The target is a four helix bundle protein from Paenibacillaceae.

Target sequence: MSKLDGNERWKSKMLLTEHQEQYEQRNDSKTSRKQPTEEELTMIRDYVLLPHMLSMVQKSIDDIGHHSNLLKQLYVMAGQAVMNKISEDLYGLRRELSRRNIKIINDEQVDLIVYHRFICRGYEDRFGMVRDVMRSEIGIRLAKYVKEIAGKLAAK

Starting binder sequence: SVREERREVAALVKEALERGTIDRDILADFLRYEFMLPYWKKSGDYSEEAEAAILRNLARRLRESAAQ

This is the structural model for those sequences.
Amino acid sequence: MSKLDGNERWKSKMLLTEHQEQYEQRNDSKTSRKQPTEEELTMIRDYVLLPHMLSMVQKSIDDIGHHSNLLKQLYVMAGQAVMNKISEDLYGLRRELSRRNIKIINDEQVDLIVYHRFICRGYEDRFGMVRDVMRSEIGIRLAKYVKEIAGKLAAK
Amino acid sequence: SVREERREVAALVKEALERGTIDRDILADFLRYEFMLPYWKKSGDYSEEAEAAILRNLARRLRESAAQ
């Protein structure tokens, strides 16, 4: 999967009212090494979205009480497999962000926007994402995980 | 109703799984629907009519797949 494609979609979906300098970055050799690359911005975005996705899948598993025993077993097994894969990817992201000296500090919700602060090699900034955009981005990523797991289940 | 549509899709999925005939893309779409449903219900875009439409489409695809 190309992380660069996700980063460009991320930029296009962010609220841009007061932050055009970050959106329209120019070649500035004095600060470019400290600022996250487009690949690193994709990693940061994924790092903040994957824990939310884990919670969603876990909640869906916890709420499933209306299906037959066969479907309940399938749903729980599929959900756990998806969560395991997400957890593996999250662990890998944590290691890679650490290797690149990138730390995500906290989140804060202002109105409909969730902001996350990060420090990248001494450069501190934040990005915001509208909750509807977060849901859309989660849905896209979840579809990939689910398709992989469904392929394994259907082959049996 | 949405409940009736959910029961129908669940029965079709169960039957296809027991026969070993479930299409992987249909299964993926069913699982994604199930995982996203609680989140979608909280959004401003949810309606029972929209959910029922998704479920009818899944049921149609399941029946077509079983006929092949």

All structures and binding effects described here are computed, not measured.

True or false: compared with the starting binder, L17Y+S43W changes binding very little? False; predicted binding improves. In the binder's first helix, Y17 keeps the leucine's contact with target L74 and also reaches L153. In the second helix, W43 lies against target R135, as the serine does. The tyrosine's wider hydrophobic reach may explain the gain, though this mutant does not separate the edits. Both carry forward into the template, the best design so far, on which each new mutant is built.

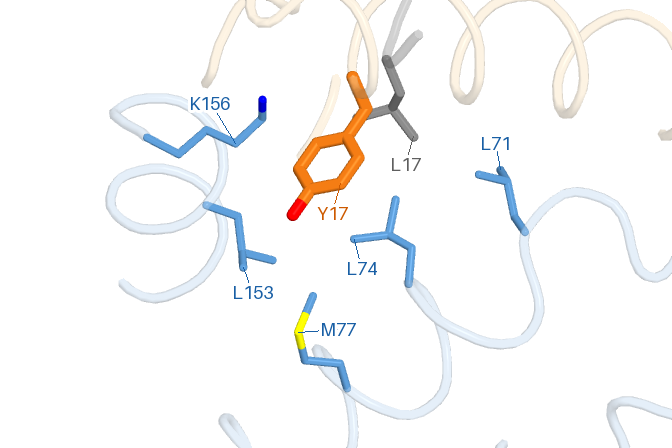
L17Y near target L74 and L153, with the old side chain in gray, the new one in orange and target residues in blue. These views use one predicted model apiece and draw its polar contacts as dashes; the text follows the consensus of the predictions, so the two can differ.

Briefly, what does V13F do to binding? It greatly impairs it in the prediction. The binder's valine touches target L71, and the phenylalanine adds L74. However, binder Y17 loses target L153, and binder I22 loses target A154. Despite new contacts with target Y75 elsewhere, the bulky ring seems to disturb its neighbours' packing. The template keeps V13.

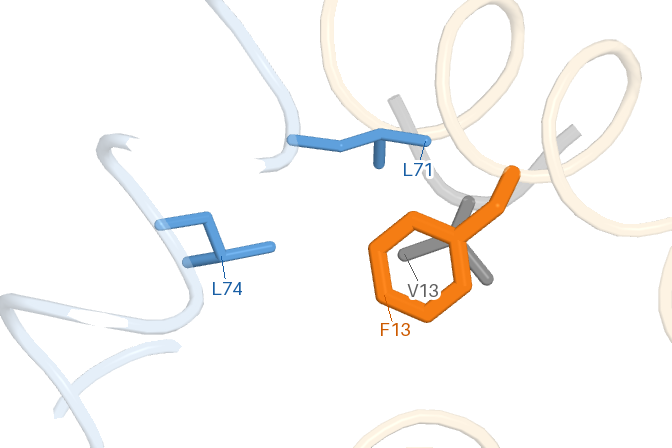
V13F beside target L71 and L74.

The R6T+V13L+Y17M+L27W mutant and the template bind about equally: true or false? False; the mutant is predicted to bind far worse. In the template, binder V13, Y17 and L27 rest on a hydrophobic surface formed by target L71, L74, A150 and L153, while binder R6 makes no lasting contact. The mutant cannot be placed reliably on the target, so its contacts cannot show which edit does the damage. None is kept.

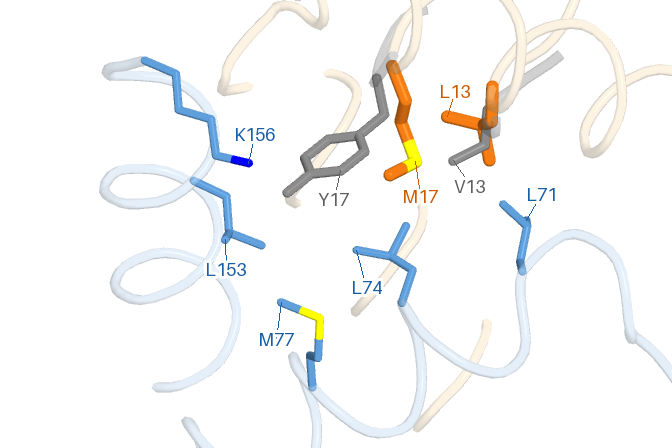
Y17M and V13L with target L71, L74 and L153.

Is binding up, down or flat after Y17I? Down, by the prediction. Isoleucine still meets target L74 but falls short of L153, which the tyrosine reaches. Hydrophobic character alone thus appears insufficient at this binder position, and the length of the aromatic side chain probably matters. Y17 stays.

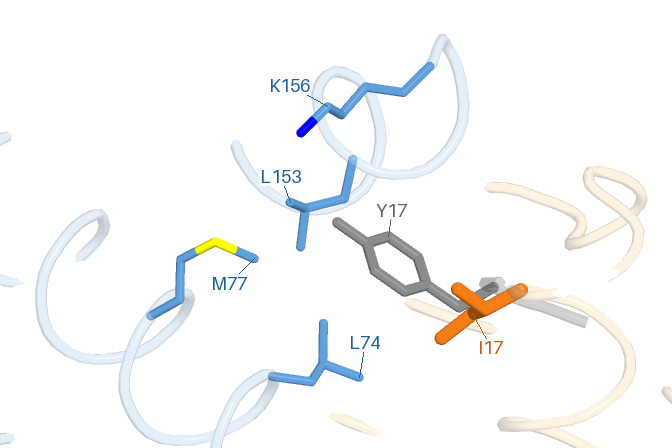
Y17I with target L74, M77 and L153.

Would I22W strengthen the binder's grip? No, it weakens the modelled grip considerably. From the loop between the binder's helices, tryptophan keeps the isoleucine's contact with target A154 and adds L74. Meanwhile binder Y17 trades target L153 for L70, and binder F35 loses target A78. The large ring may be crowding a patch that the tyrosine already fills, and the template is unchanged.

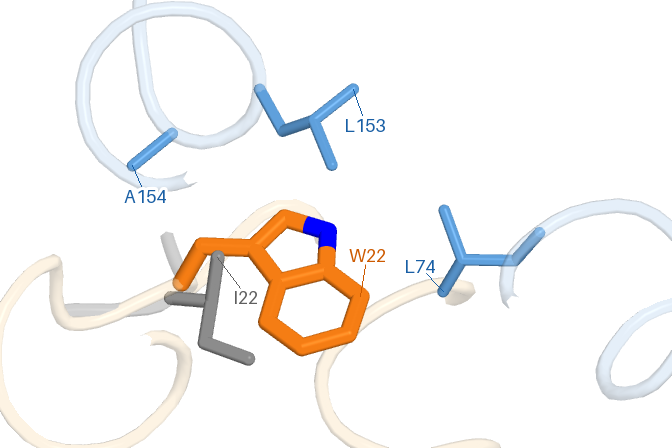
I22W among target L74, L153 and A154.

True or false: Y17E+F35I leaves binding close to the template's? False; computed binding deteriorates sharply. Binder E17 touches target L70 in place of L74 and L153. In the second helix, binder I35 retains target V57, A78 and V146 but lacks the phenylalanine's packing against Y75 and G79. A charge beside leucines and a smaller side chain in a hydrophobic pocket could each be costly. Both edits are dropped.

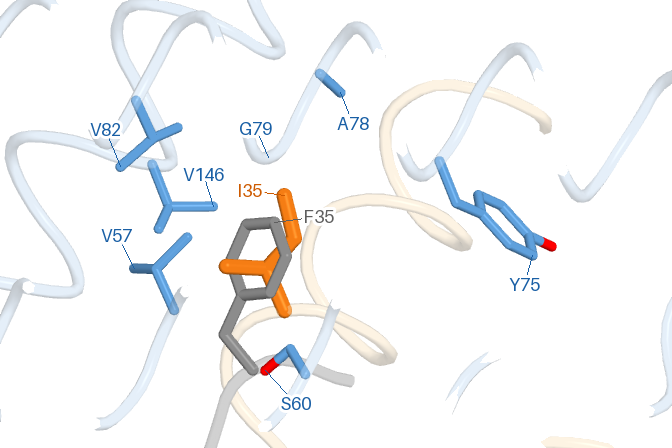
F35I surrounded by target V57, Y75, A78, G79 and V146.

In short, how does E34G affect binding? It improves predicted binding. Glycine, in the binder's second helix, gives up the glutamate's hydrogen bond to target H67 and its packing against Y75, while the backbone hydrogen bond to Y75 survives. Binder L31 now reaches target Y75, and binder Y39 reaches target K59. The helix may settle a little differently, but the contacts do not clearly explain the gain. This mutant becomes the template.

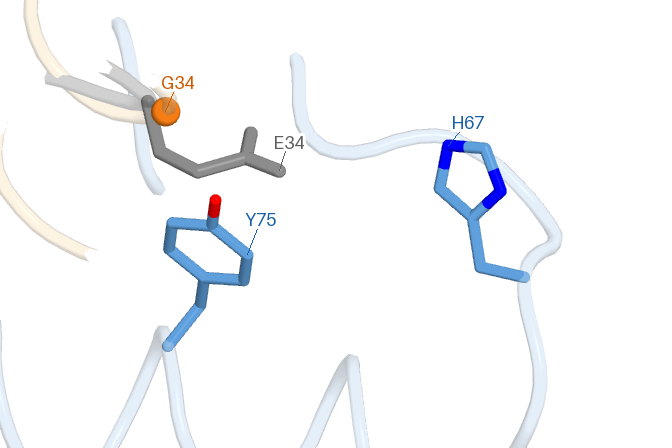
E34G next to target H67 and Y75.

Is it true that the F30Y+R32Q+G34E+Y39D mutant and the template bind about equally? No; the mutant is expected to bind better. Where binder R32 only rests against target A143, Q32 also packs against L142 and hydrogen bonds to the backbone of G139 and A143. Binder D39 keeps target M56, lets go of K59 and forms a salt bridge with R135, which binder W43 no longer touches. The restored binder E34 packs against target Y75, with backbone hydrogen bonds to it and S60, while binder Y30 has less contact with target L71 than the phenylalanine does. The new polar pairings are plausible contributors, although no edit is isolated here. All four enter the template, undoing the glycine at position 34.

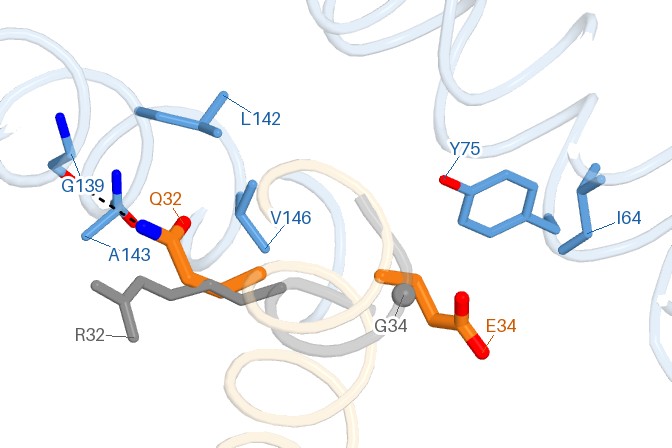
R32Q and G34E with target Y75, G139, L142 and A143.

Up, down or flat: where does binding go after E34D+F35W+M36I+D39G? Far down, in the prediction. Binder W35 keeps the phenylalanine's partners and adds target S60 and V82, but binder I36 loses the methionine's hold on target G139 and L142. Binder G39 cannot form the salt bridge with target R135, and binder D34 lacks the backbone hydrogen bond to target Y75. These losses may outweigh the larger ring's extra contact, or the ring itself may fit poorly. The template stands.

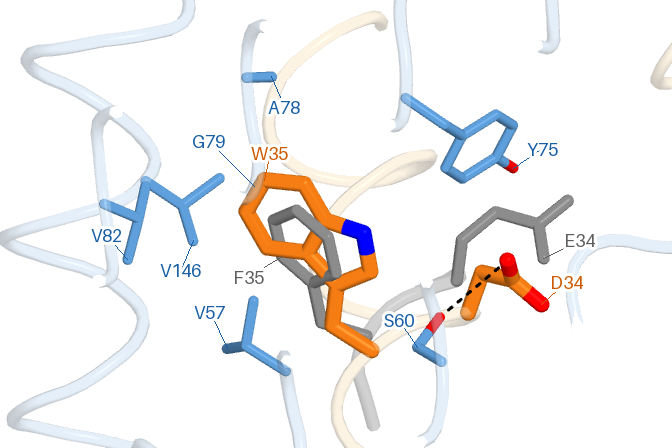
F35W and E34D with target V57, S60, Y75 and V82.

Would E34Q+P38R tighten the binder's hold on the target? No, predicted binding stays roughly where it is. Binder Q34 makes the same contacts as the glutamate, suggesting that the charge there matters little. Binder R38 exchanges the proline's contact with target S60 for packing against K59 and a salt bridge with D63, while binder F35 loses target A78. The added salt bridge comes with no net benefit, and neither edit is adopted.

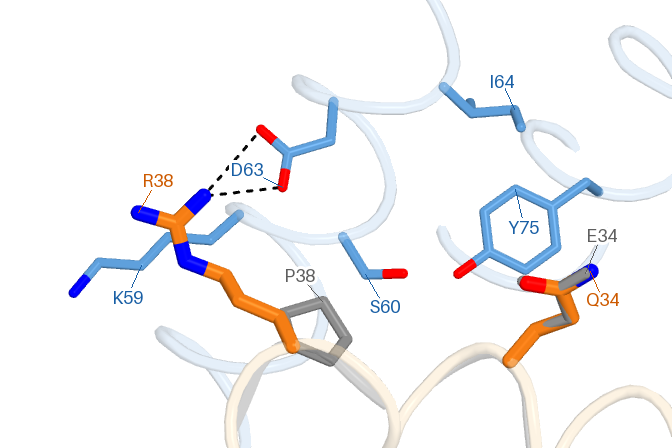
E34Q and P38R near target K59, S60, D63 and Y75.

True or false: relative to the template, A10S+Q32E+M36Q+D39L makes little difference to binding? False; modelled binding is much poorer. Binder E32 loses the hydrogen bonds to the target backbone, as expected of a carboxylate that cannot donate them. Binder Q36 gains a hydrogen bond to the backbone of target G139 but leaves M56, and binder L39 forfeits the salt bridge with target R135. Binder position 10 only grazes target L71 either way. The harm probably lies in the second helix, and all four edits are discarded.

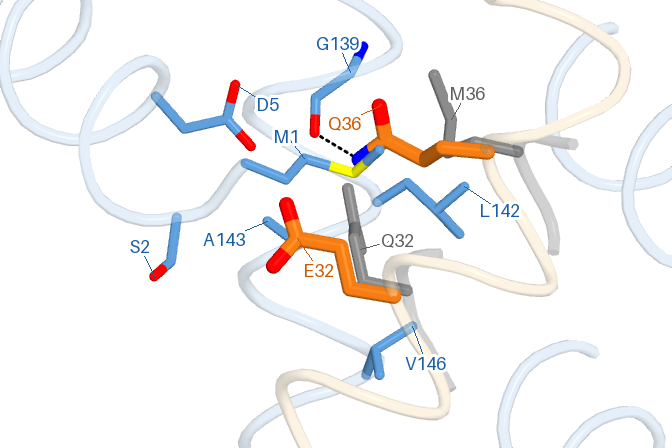
Q32E and M36Q with target G139, L142 and A143.

In brief, what does R7E+A10R+L27F+L31M mean for binding? A large predicted loss. Binder M31 touches target Y75 instead of A78 and V146, the leucine's partners. Binder F27 adds target L74 to A150 and L153, and binder R10 gains packing against target H67 and L71, while binder position 7 stays out of steady contact. Binder Y17 also loses target L153, and binder F35 loses target A78. Reshaping the hydrophobic face seems to spoil its fit, so the template remains as it is.

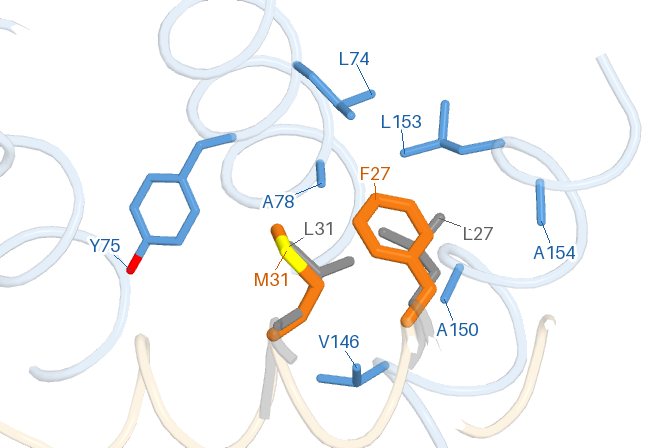
L27F and L31M with target L74, Y75, A78, V146 and L153.

The Q32R mutant binds about as well as the template: true or false? False; it is computed to bind worse. Back at its starting identity, this binder residue touches only target A143, without the glutamine's packing against L142 or its hydrogen bonds to the backbone of G139 and A143. Binder W43 regains target R135, evidently without making up the difference. This lone reversal suggests that glutamine contributes to the earlier four-edit gain, and Q32 is retained.

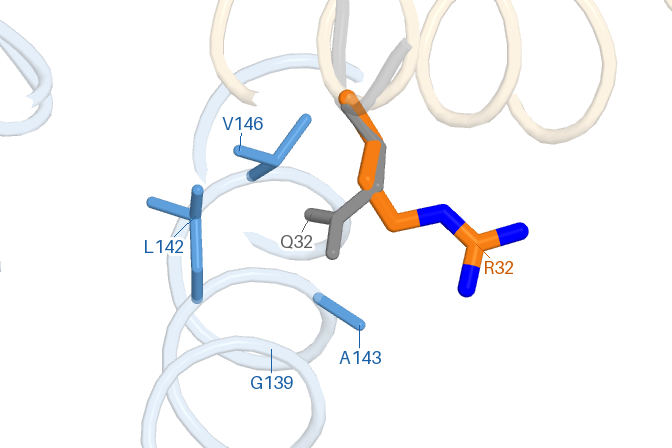
Q32R beside target G139, L142 and A143.

Does binding go up, go down or stay flat with W43Y? It stays about flat in the prediction. The binder's tryptophan lies against target R131, whereas tyrosine only brushes R131 and R135. Binder A28 also slips off target V146. Close packing at this end of the second helix appears to add little, and the template keeps W43.

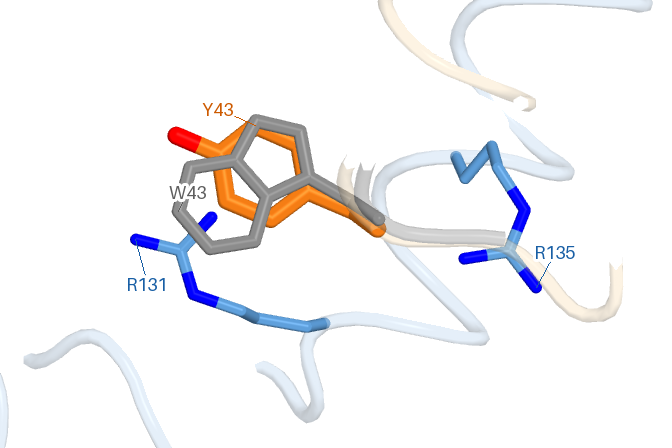
W43Y near target R131 and R135.

Would V13L+K14L+I22M+M36F give the binder a firmer grip? No, the predicted grip weakens. Binder positions 13, 14 and 22 keep much the same contacts with target L71, L70 and A154, respectively, and binder F36 adds target I138 to the methionine's partners. Yet binder Y17 and L27 both lose target L153, and binder F35 trades target A78 for L142. That rearrangement may be the cost, though it cannot be assigned to one edit. The mutant is set aside.

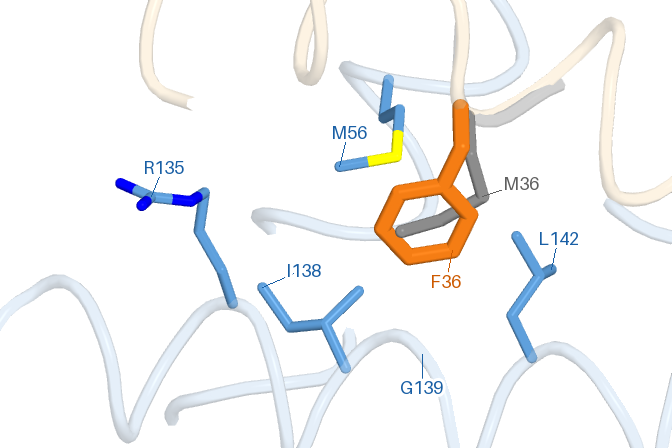
M36F among target M56, I138, G139 and L142.

True or false: binding hardly changes when the template receives F35Q+M36G? False; predicted binding falls steeply. Binder Q35 holds on to target Y75 but loses V57, A78, G79 and V146. Binder G36 has no side chain to replace the methionine against target M56, G139 and L142, and nearby binder Q32 loses part of its hold too. Together the edits appear to strip out the hydrophobic centre of the interface, and neither is carried forward.

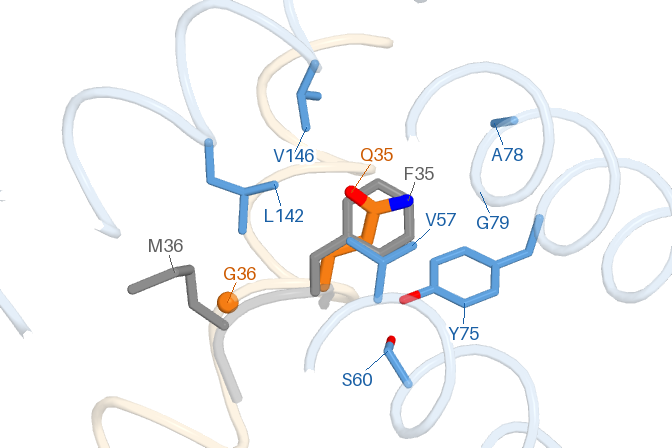
F35Q and M36G with target V57, Y75, A78, L142 and V146.

Put briefly, what is the effect of G20E+Q32Y on binding? Essentially none is predicted. In the binder's loop, E20 reaches target K156, where the glycine has no stable contact. Binder Y32 keeps the hydrogen bond to the backbone of target G139 and packs against that residue, but loses the bond to A143. Elsewhere, binder D45 gains a salt bridge with target R135, while binder L27, A28 and F35 shed some packing. Gains and losses may cancel, and the template is not replaced.

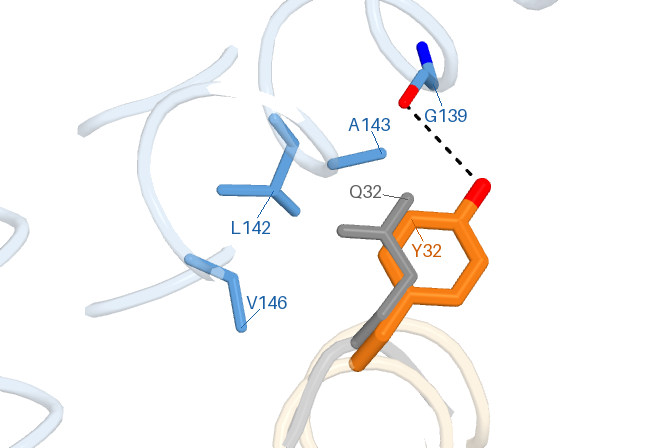
Q32Y beside target G139, L142 and A143.

Which design comes out best overall? It is the template carrying L17Y+F30Y+R32Q+Y39D+S43W relative to the start. It is predicted to bind far better than the starting binder, and its interface is modelled with confidence.

Its sequence is: SVREERREVAALVKEAYERGTIDRDILADYLQYEFMLPDWKKWGDYSEEAEAAILRNLARRLRESAAQ

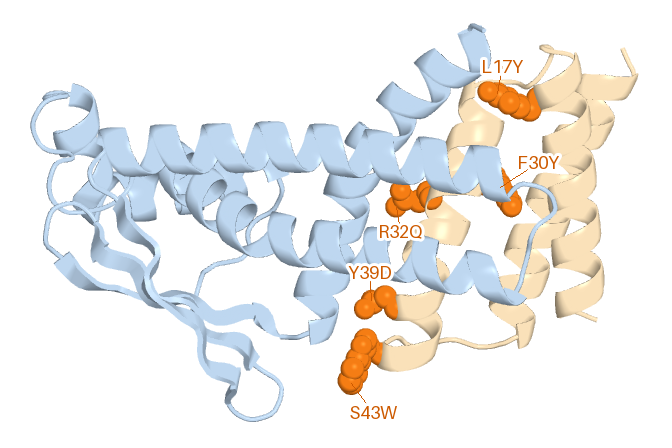
The whole final complex, with the target in pale blue, the binder in pale orange and side chains that differ from the start as orange spheres.

What, then, does this target want from a binder? The predictions favor a closely fitted hydrophobic centre on the binder's second helix: L31 against target A78 and V146, F35 among target V57, Y75, A78, G79 and V146, and M36 across target M56, G139 and L142. Every mutant that alters these positions fares worse, although each carries several edits. Beside that centre, they favor a tyrosine at binder position 17, long enough to span target L74 and L153, with moderately sized aliphatic neighbours at V13, I22 and L27.

Among polar contacts, the predictions favor a side chain at binder position 32 that hydrogen bonds to the target backbone near G139. Glutamine does this, tyrosine appears tolerated, and arginine is poorer. Aspartate at binder position 39 suits target R135, though its contribution is never isolated. Binder positions 34, 38 and 43 look more forgiving.

The predictions argue against large aromatic residues at binder positions 13 and 22, shorter side chains at 17, and small or polar replacements for the F35 and M36 pair. Extra bulk is especially suspect when it gains a contact of its own while pulling neighbouring binder residues off target L153 or A78.